Designing a minibinder for an OsmC family protein from Thermococci

Target sequence: MEEWTFYVTGKSLSDTKLLAKVRDFEVLVDEPAEIGGTDGGPNPVEYLLVALAGCLNVTIRGIAGERGISVESLGLAITGKLNPAKFQGISEEGRAGFTEVTVSVYLKTDAPKEKIEELLKEVEERCPVTDNLKNETPIRIVLKE

Starting binder sequence: SIYFVGISGPDTEKSKKKDKEGFEAFIRFDKKIKAAANSSKKKKLAIFDEYHREMMAILKKYQ

A model of the two together, with the target as the first chain:
Amino acid sequence: MEEWTFYVTGKSLSDTKLLAKVRDFEVLVDEPAEIGGTDGGPNPVEYLLVALAGCLNVTIRGIAGERGISVESLGLAITGKLNPAKFQGISEEGRAGFTEVTVSVYLKTDAPKEKIEELLKEVEERCPVTDNLKNETPIRIVLKE
Amino acid sequence: SIYFVGISGPDTEKSKKKDKEGFEAFIRFDKKIKAAANSSKKKKLAIFDEYHREMMAILKKYQ
Repeated sequence: MEEWTFYVTGKSLSDTKLLAKVRDFEVLVDEPAEIGGTDGGPNPVEYLLVALAGCLNVTIRGIAGERGISVESLGLAITGKLNPAKFQGISEEGRAGFTEVTVSVYLKTDAPKEKIEELLKEVEERCPVTDNLKNETPIRIVLKE
Repeated sequence: SIYFVGISGPDTEKSKKKDKEGFEAFIRFDKKIKAAANSSKKKKLAIFDEYHREMMAILKKYQ
């Protein structure tokens, strides 16, 4: 079994802006003006939800294809809730990240409801970004000497 | 054609109303974008922008 490795490099441009490079793509990360940013791009937690939407799209279409389920139209709406107090340093209590992520899937298909329910269950199990949000992932932040 | 709404999160009356309104907005968008299949990229993006604003309003309403 061969693991795939993915790479992101980033260069800080300001207190709120980061330019990231992913393969030959450039991604600008910022903050909204209301919290001191320059509104030059989505913020970090918004990019996480975008990644979830993109991963769900690929996983839904892929598994639907395996199962012979038509995907005539597909829409996704995602919300996430978090309390910024820990991030802001105002509180040490609670969780810094999302406490709730809600996904709505709008699907136009000729398949019966039971098949769509089975599809979405398998999607939840096989989507890498969903898995990263539902389970712990080891992260090491180290200062190289 | 059959339309389905998949839900992740709490199954509340508030959540059900949100999903119903979102589904109706998606149906309107899907019809408009398909009718505009031969339209310019600018027109298609405007249809998507309208849908986005409608969805944001719905999500904010049921926050």

All structures and outcomes described here come from computation, not from experiment.

Step 1. Is G22I, in the binder's first helix, good or bad for binding? Prediction: Bad. Gly22 only grazes target Tyr106, and with isoleucine there the binder cannot be placed reliably. A branched side chain may not fit so near the target's sheet. The starting design remains the incumbent, the best design so far.

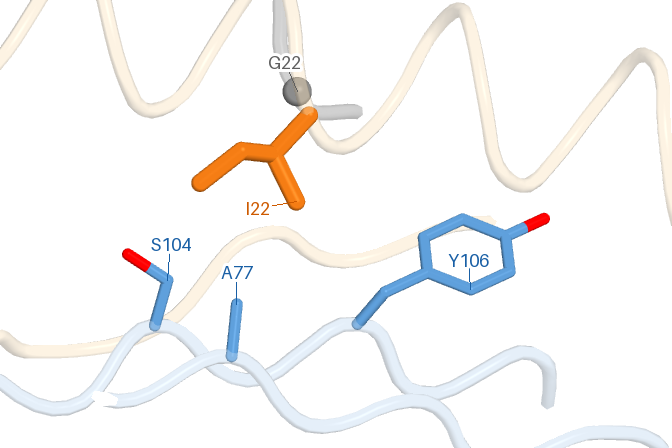
G22I, with the old residue in gray, the new one in orange, and target Ala77, Ser104 and Tyr106 in blue. Only one of the repeated predictions is pictured each time, with dashes for its possible hydrogen bonds; a bond that most other predictions lack is treated as absent in the text.

Step 2. Would the binder bind better or worse after F4W in its strand and F26M in its first helix? Prediction: Neither, it should be similar. The pose shifts, and Trp4 loses Phe4's backbone bond to target Leu107 and its packing against Pro112, Lys113 and Ile116. Met26 keeps most of Phe26's contacts. New packing elsewhere, including binder Phe23 against target Lys108, may compensate. Neither change is kept.

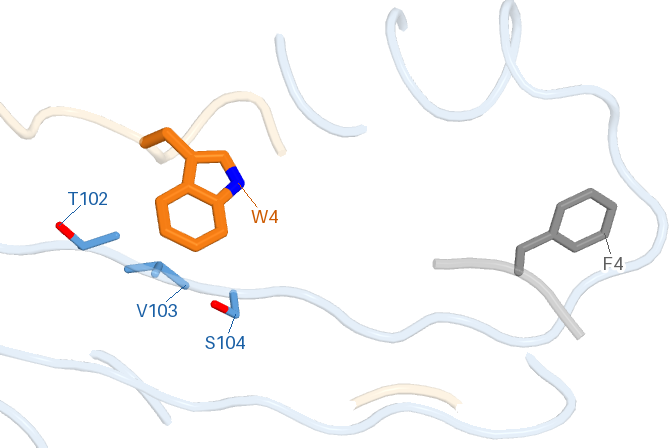
F4W near target Thr102, Val103 and Ser104, with the old binder laid onto the new pose.

Step 3. Does the variant with V5Y and F26W bind more tightly than the incumbent? Prediction: No, about as tightly. The binder's strand slides along the target's, so Tyr5 bonds to the backbone of target Val105 and meets Leu120, whereas Val5 lay against Tyr106. Trp26 covers the same patch as Phe26. The incumbent stays.

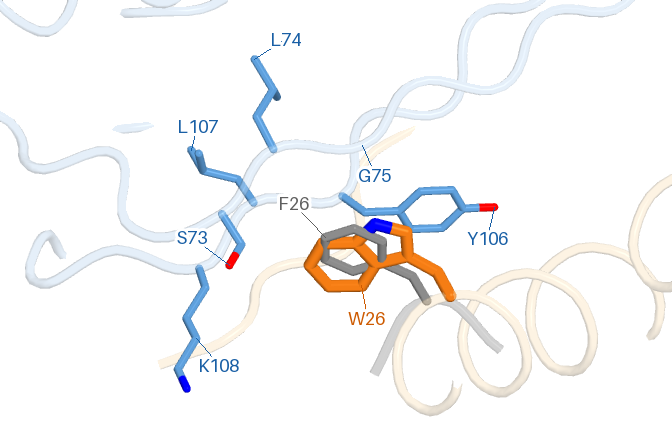
F26W beside target Ser73, Leu74, Gly75 and Tyr106.

Step 4. Say we put D30L and Y51F into the binder's helices: gain, loss, or no real change in binding? Prediction: Loss. In the incumbent, Asp30 hydrogen-bonds to target Ser73 and Tyr51 brushes target Tyr106. Removing these polar groups may be costly, but the variant's pose is too uncertain to show why. Both changes are dropped.

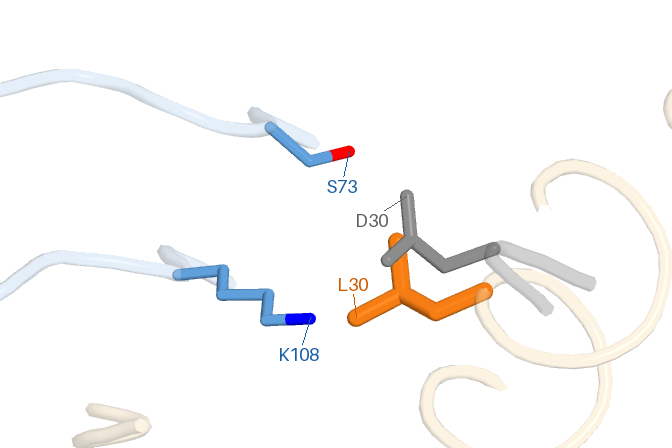
D30L beside target Ser73 and Lys108.

Step 5. Do G6K in the strand and S8G in the following loop impair binding? Prediction: No, they improve it greatly. Gly6 and Ser8 paired with the backbone of target Val105 and Val103. Now Lys6 rests against target Thr102, Gly8 makes little contact, and the strand shifts so that binder Ser1, Tyr3, Val5 and Ile7 do the pairing. Lysine suits a strand better than glycine, and Gly8 may ease the turn, though neither change is tested alone. A similar shift brings no gain in step 3, so the shift alone seems insufficient. Both changes carry forward.

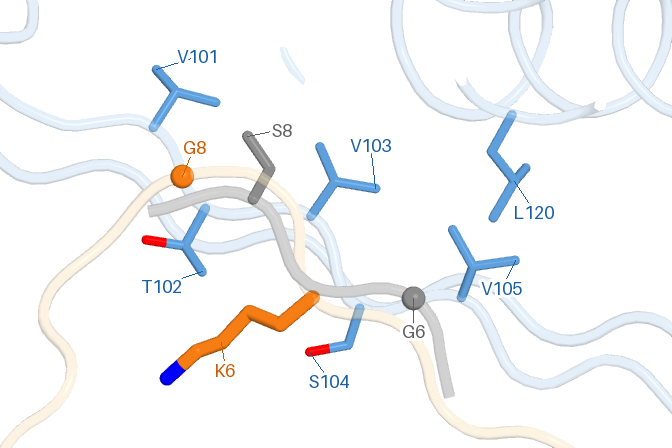
G6K and S8G along target Val101 to Val105, with Leu120.

Step 6. Which direction does binding move with I7K and G9E? Prediction: Sharply downward. Lys7 keeps Ile7's backbone bond to target Val103 and adds a salt bridge to Glu124. Glu9 keeps Gly9's bond to target Thr102 but brings its negative charge near Glu100. Repulsion, lost loop flexibility or loss of the hydrophobic isoleucine could outweigh the new bridge. The incumbent stays.

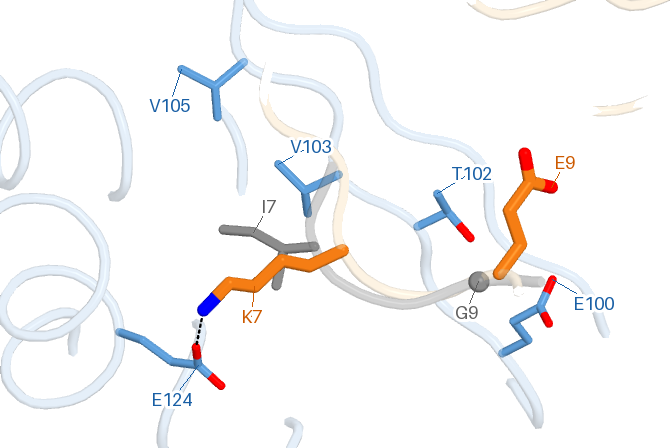
I7K and G9E with target Glu100, Thr102, Val103 and Glu124.

Step 7. Good or bad for binding: Y3W with G9L? Prediction: Very bad. Tyr3 pairs with target Leu107, nestles against Thr109, Lys113 and Ile116, and hydrogen-bonds to the backbone of Ala111 and Lys113. Tryptophan, larger and lacking the hydroxyl, loses all of this. Leu9 trades Gly9's bond to target Thr102 for contact with Glu100. Either change could be responsible, and both are discarded.

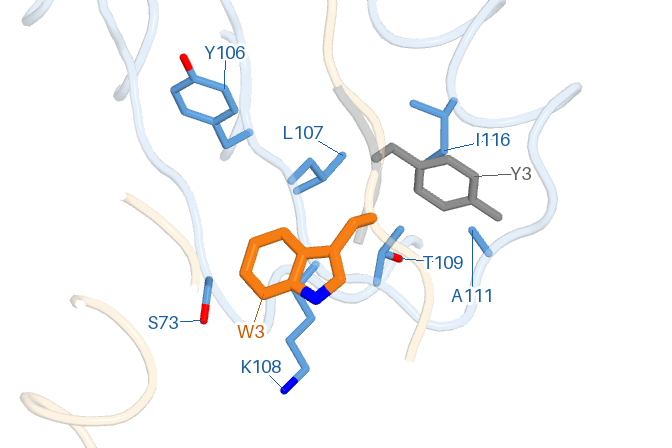
Y3W with target Leu107, Thr109, Ala111 and Ile116.

Step 8. Would the binder bind better or worse after L59N in its second helix? Prediction: Neither, it should be much the same. Leu59 leans on target Thr79, which the polar asparagine hardly reaches, suggesting that this contact contributes little. Leu59 is retained.

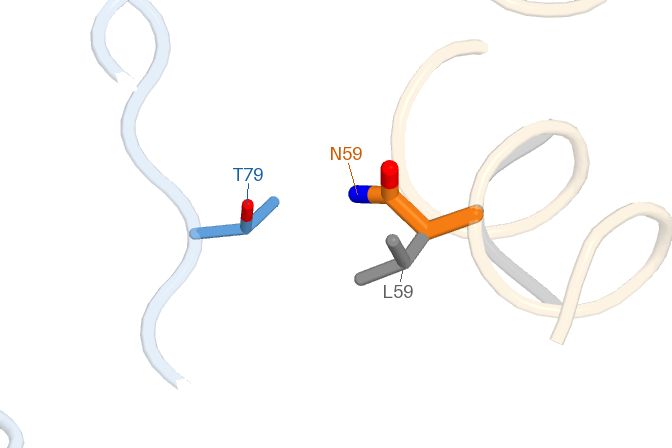
L59N beside target Thr79.

Step 9. Does the variant with S1Q and I33D bind more tightly than the incumbent? Prediction: Yes, more tightly. Gln1 keeps Ser1's backbone bond to target Thr109, and helix position 33 has no lasting target contact before or after. Nearby, binder Asp30 gains a salt bridge to target Lys108, while binder Lys34 escapes that lysine's like charge and bonds to the backbone of target Glu72. The benefit may therefore be indirect. Both changes carry forward.

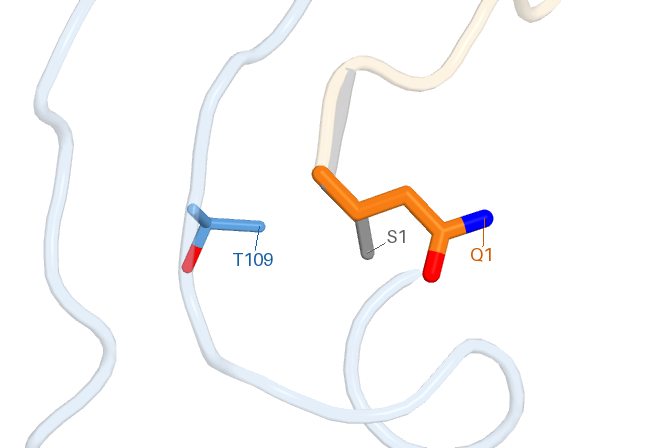
S1Q beside target Thr109.

Step 10. Say we engineer F23L and D30L into the first helix: gain, loss, or no real change? Prediction: A large loss. Leu23 touches target Tyr106 as Phe23 did, but Leu30 cannot make Asp30's bonds to target Ser73 and Lys108. Binder Lys34 also loses its hydrogen bonds. Together with step 4, this suggests that position 30 needs a polar group, although D30L is never tested alone. The incumbent stays.

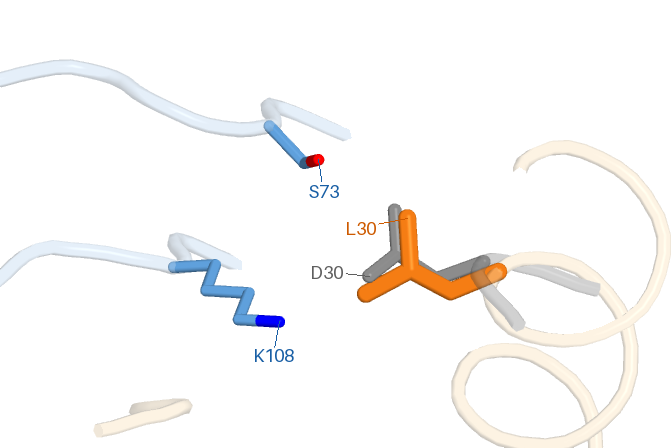
D30L with target Ser73 and Lys108.

Step 11. Do G9Y and L59M impair binding? Prediction: Yes, severely. Tyr9 presses against target Glu100, which Gly9 only skimmed, and Met59 reaches target Ala77 as well as Thr79. These added contacts do not explain the loss. Gly9 is also replaced in steps 6 and 7, which hints that the loop needs glycine's flexibility. Neither change is kept.

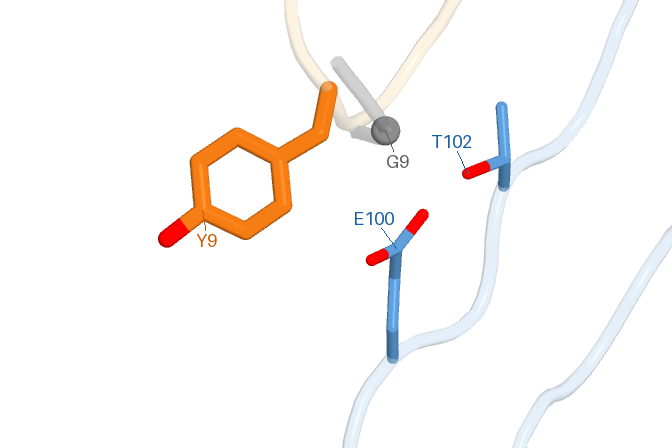
G9Y near target Glu100 and Thr102.

Step 12. Which direction does binding move with Q1M? Prediction: Nowhere; it stays about flat. At the tip of the binder's strand, both residues bond to target Thr109 through the backbone, which probably leaves the side chain little to do. Gln1 stays.

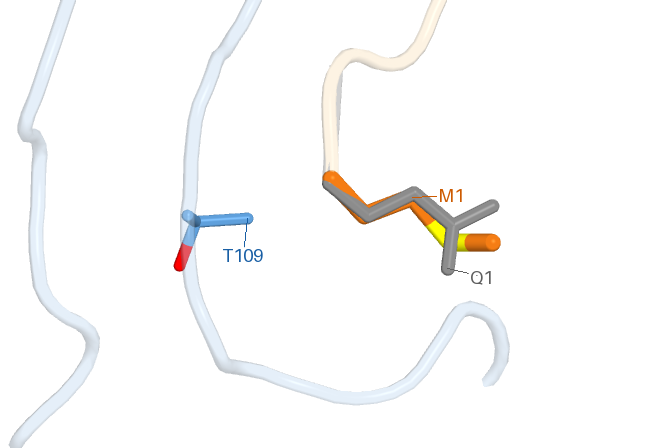
Q1M beside target Thr109.

Step 13. Are the loop changes G8S and T12D good or bad for binding? Prediction: Bad. Ser8 adds a hydrogen bond to the backbone of target Val101, binder Ile7 gains packing, and position 12 still makes no stable contact. The contacts leave the decline unexplained, though the loop may prefer glycine at position 8. Both changes are dropped.

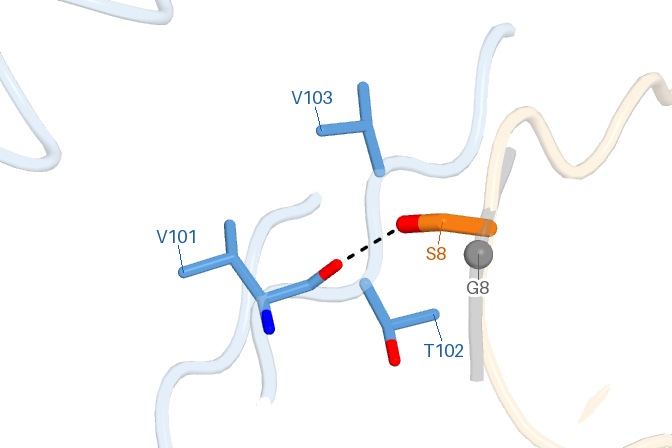
G8S near target Val101, Thr102 and Val103.

Step 14. Would the binder bind better or worse after Q1E and V5P? Prediction: Much worse, apparently. Pro5 still touches target Leu120 but lacks an amide hydrogen, and Val5's backbone bond to target Val105 disappears. Glu1 loses the pairing with target Thr109, and binder Tyr3 loses its bonds to target Ala111 and Lys113. Proline plausibly distorts the strand, though Glu1 may contribute. The incumbent stays.

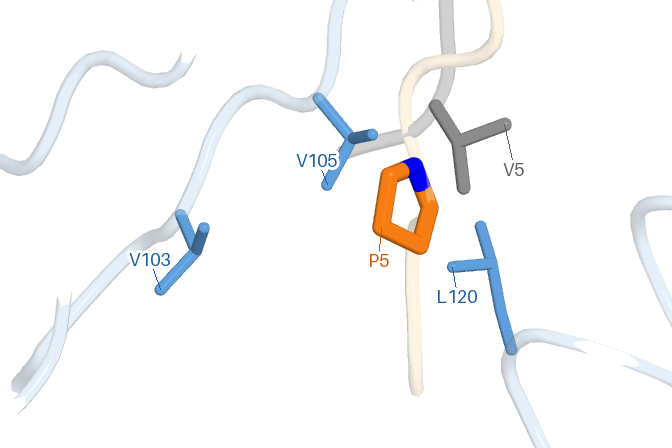
V5P with target Val103, Val105 and Leu120.

Step 15. Does the I2Y variant bind more tightly than the incumbent? Prediction: Yes, more tightly. Like Ile2, Tyr2 lies against target Lys108, and an aromatic ring may suit that long, positively charged side chain better. The salt bridge and Glu72 bond gained in step 9 disappear, so neither seems essential. I2Y carries forward.

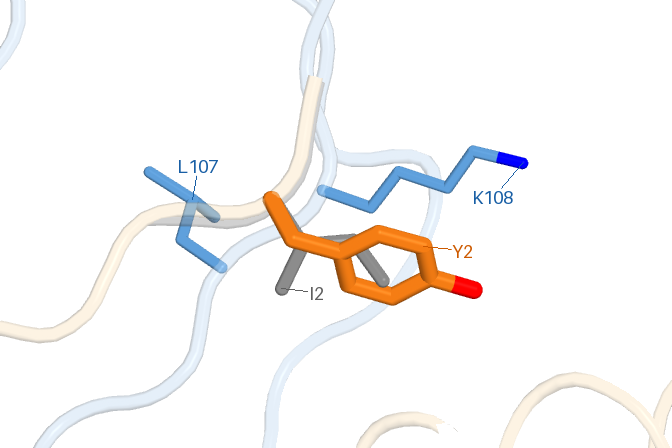
I2Y beside target Leu107 and Lys108.

Step 16. Say we make Q1S: gain, loss, or no real change in binding? Prediction: No real change. The backbone bond to target Thr109 persists, and binder Lys34 regains its bond to target Glu72. Since undoing S1Q costs little here, I33D is the likelier source of the predicted gain in step 9. Gln1 is retained.

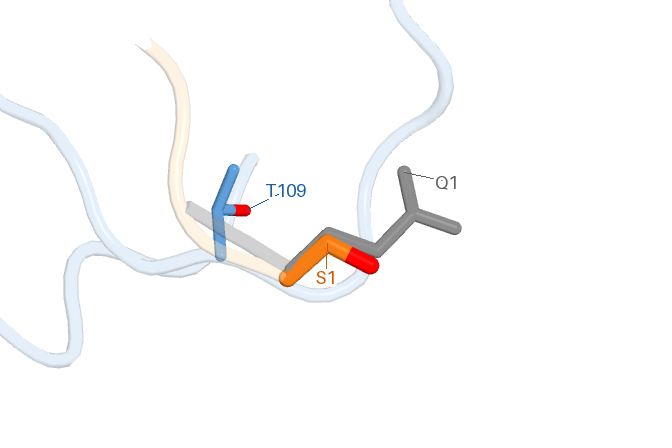
Q1S beside target Thr109.

The best design overall comes from step 15. It carries S1Q, I2Y, G6K, S8G and I33D, and is predicted to bind far better than the start.

Final binder sequence: QYYFVKIGGPDTEKSKKKDKEGFEAFIRFDKKDKAAANSSKKKKLAIFDEYHREMMAILKKYQ

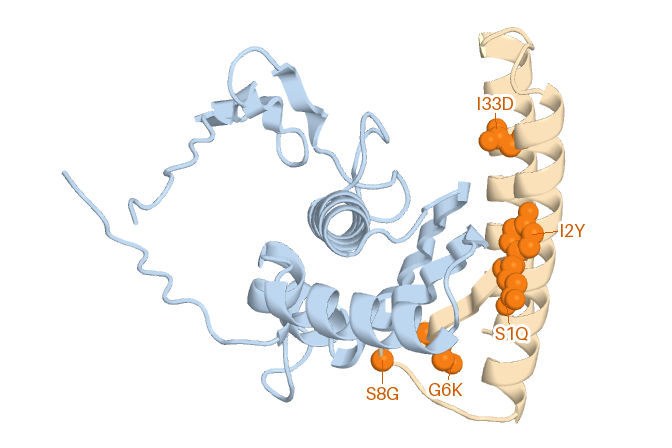
The final complex, with the target in pale blue, the binder in pale orange and side chains that differ from the start as orange spheres.

The predictions favor a binder strand whose positions 1, 3, 5 and 7 pair with the backbone of target Thr109, Leu107, Val105 and Val103. Position 1 accepts serine, glutamine or methionine. Tyrosine is favored at position 2, against target Lys108, and at position 3, where it combines packing with hydrogen bonds. The best design continues with hydrophobic Val5 and Ile7 on either side of Lys6, then glycines at 8 and 9.

Across the target's sheet, the favored arrangement surrounds target Tyr106 with the binder's hydrophobic Phe4, Phe23, Phe26 and Met55. It offers polar Asp30 and Lys34 to target Ser73, with aspartate nearby at binder position 33. The predictions argue against a bulky residue at position 22. Less certainly, because these changes come in pairs, they also argue against tryptophan at 3, proline at 5, leucine at 30 and replacing either glycine at 8 or 9.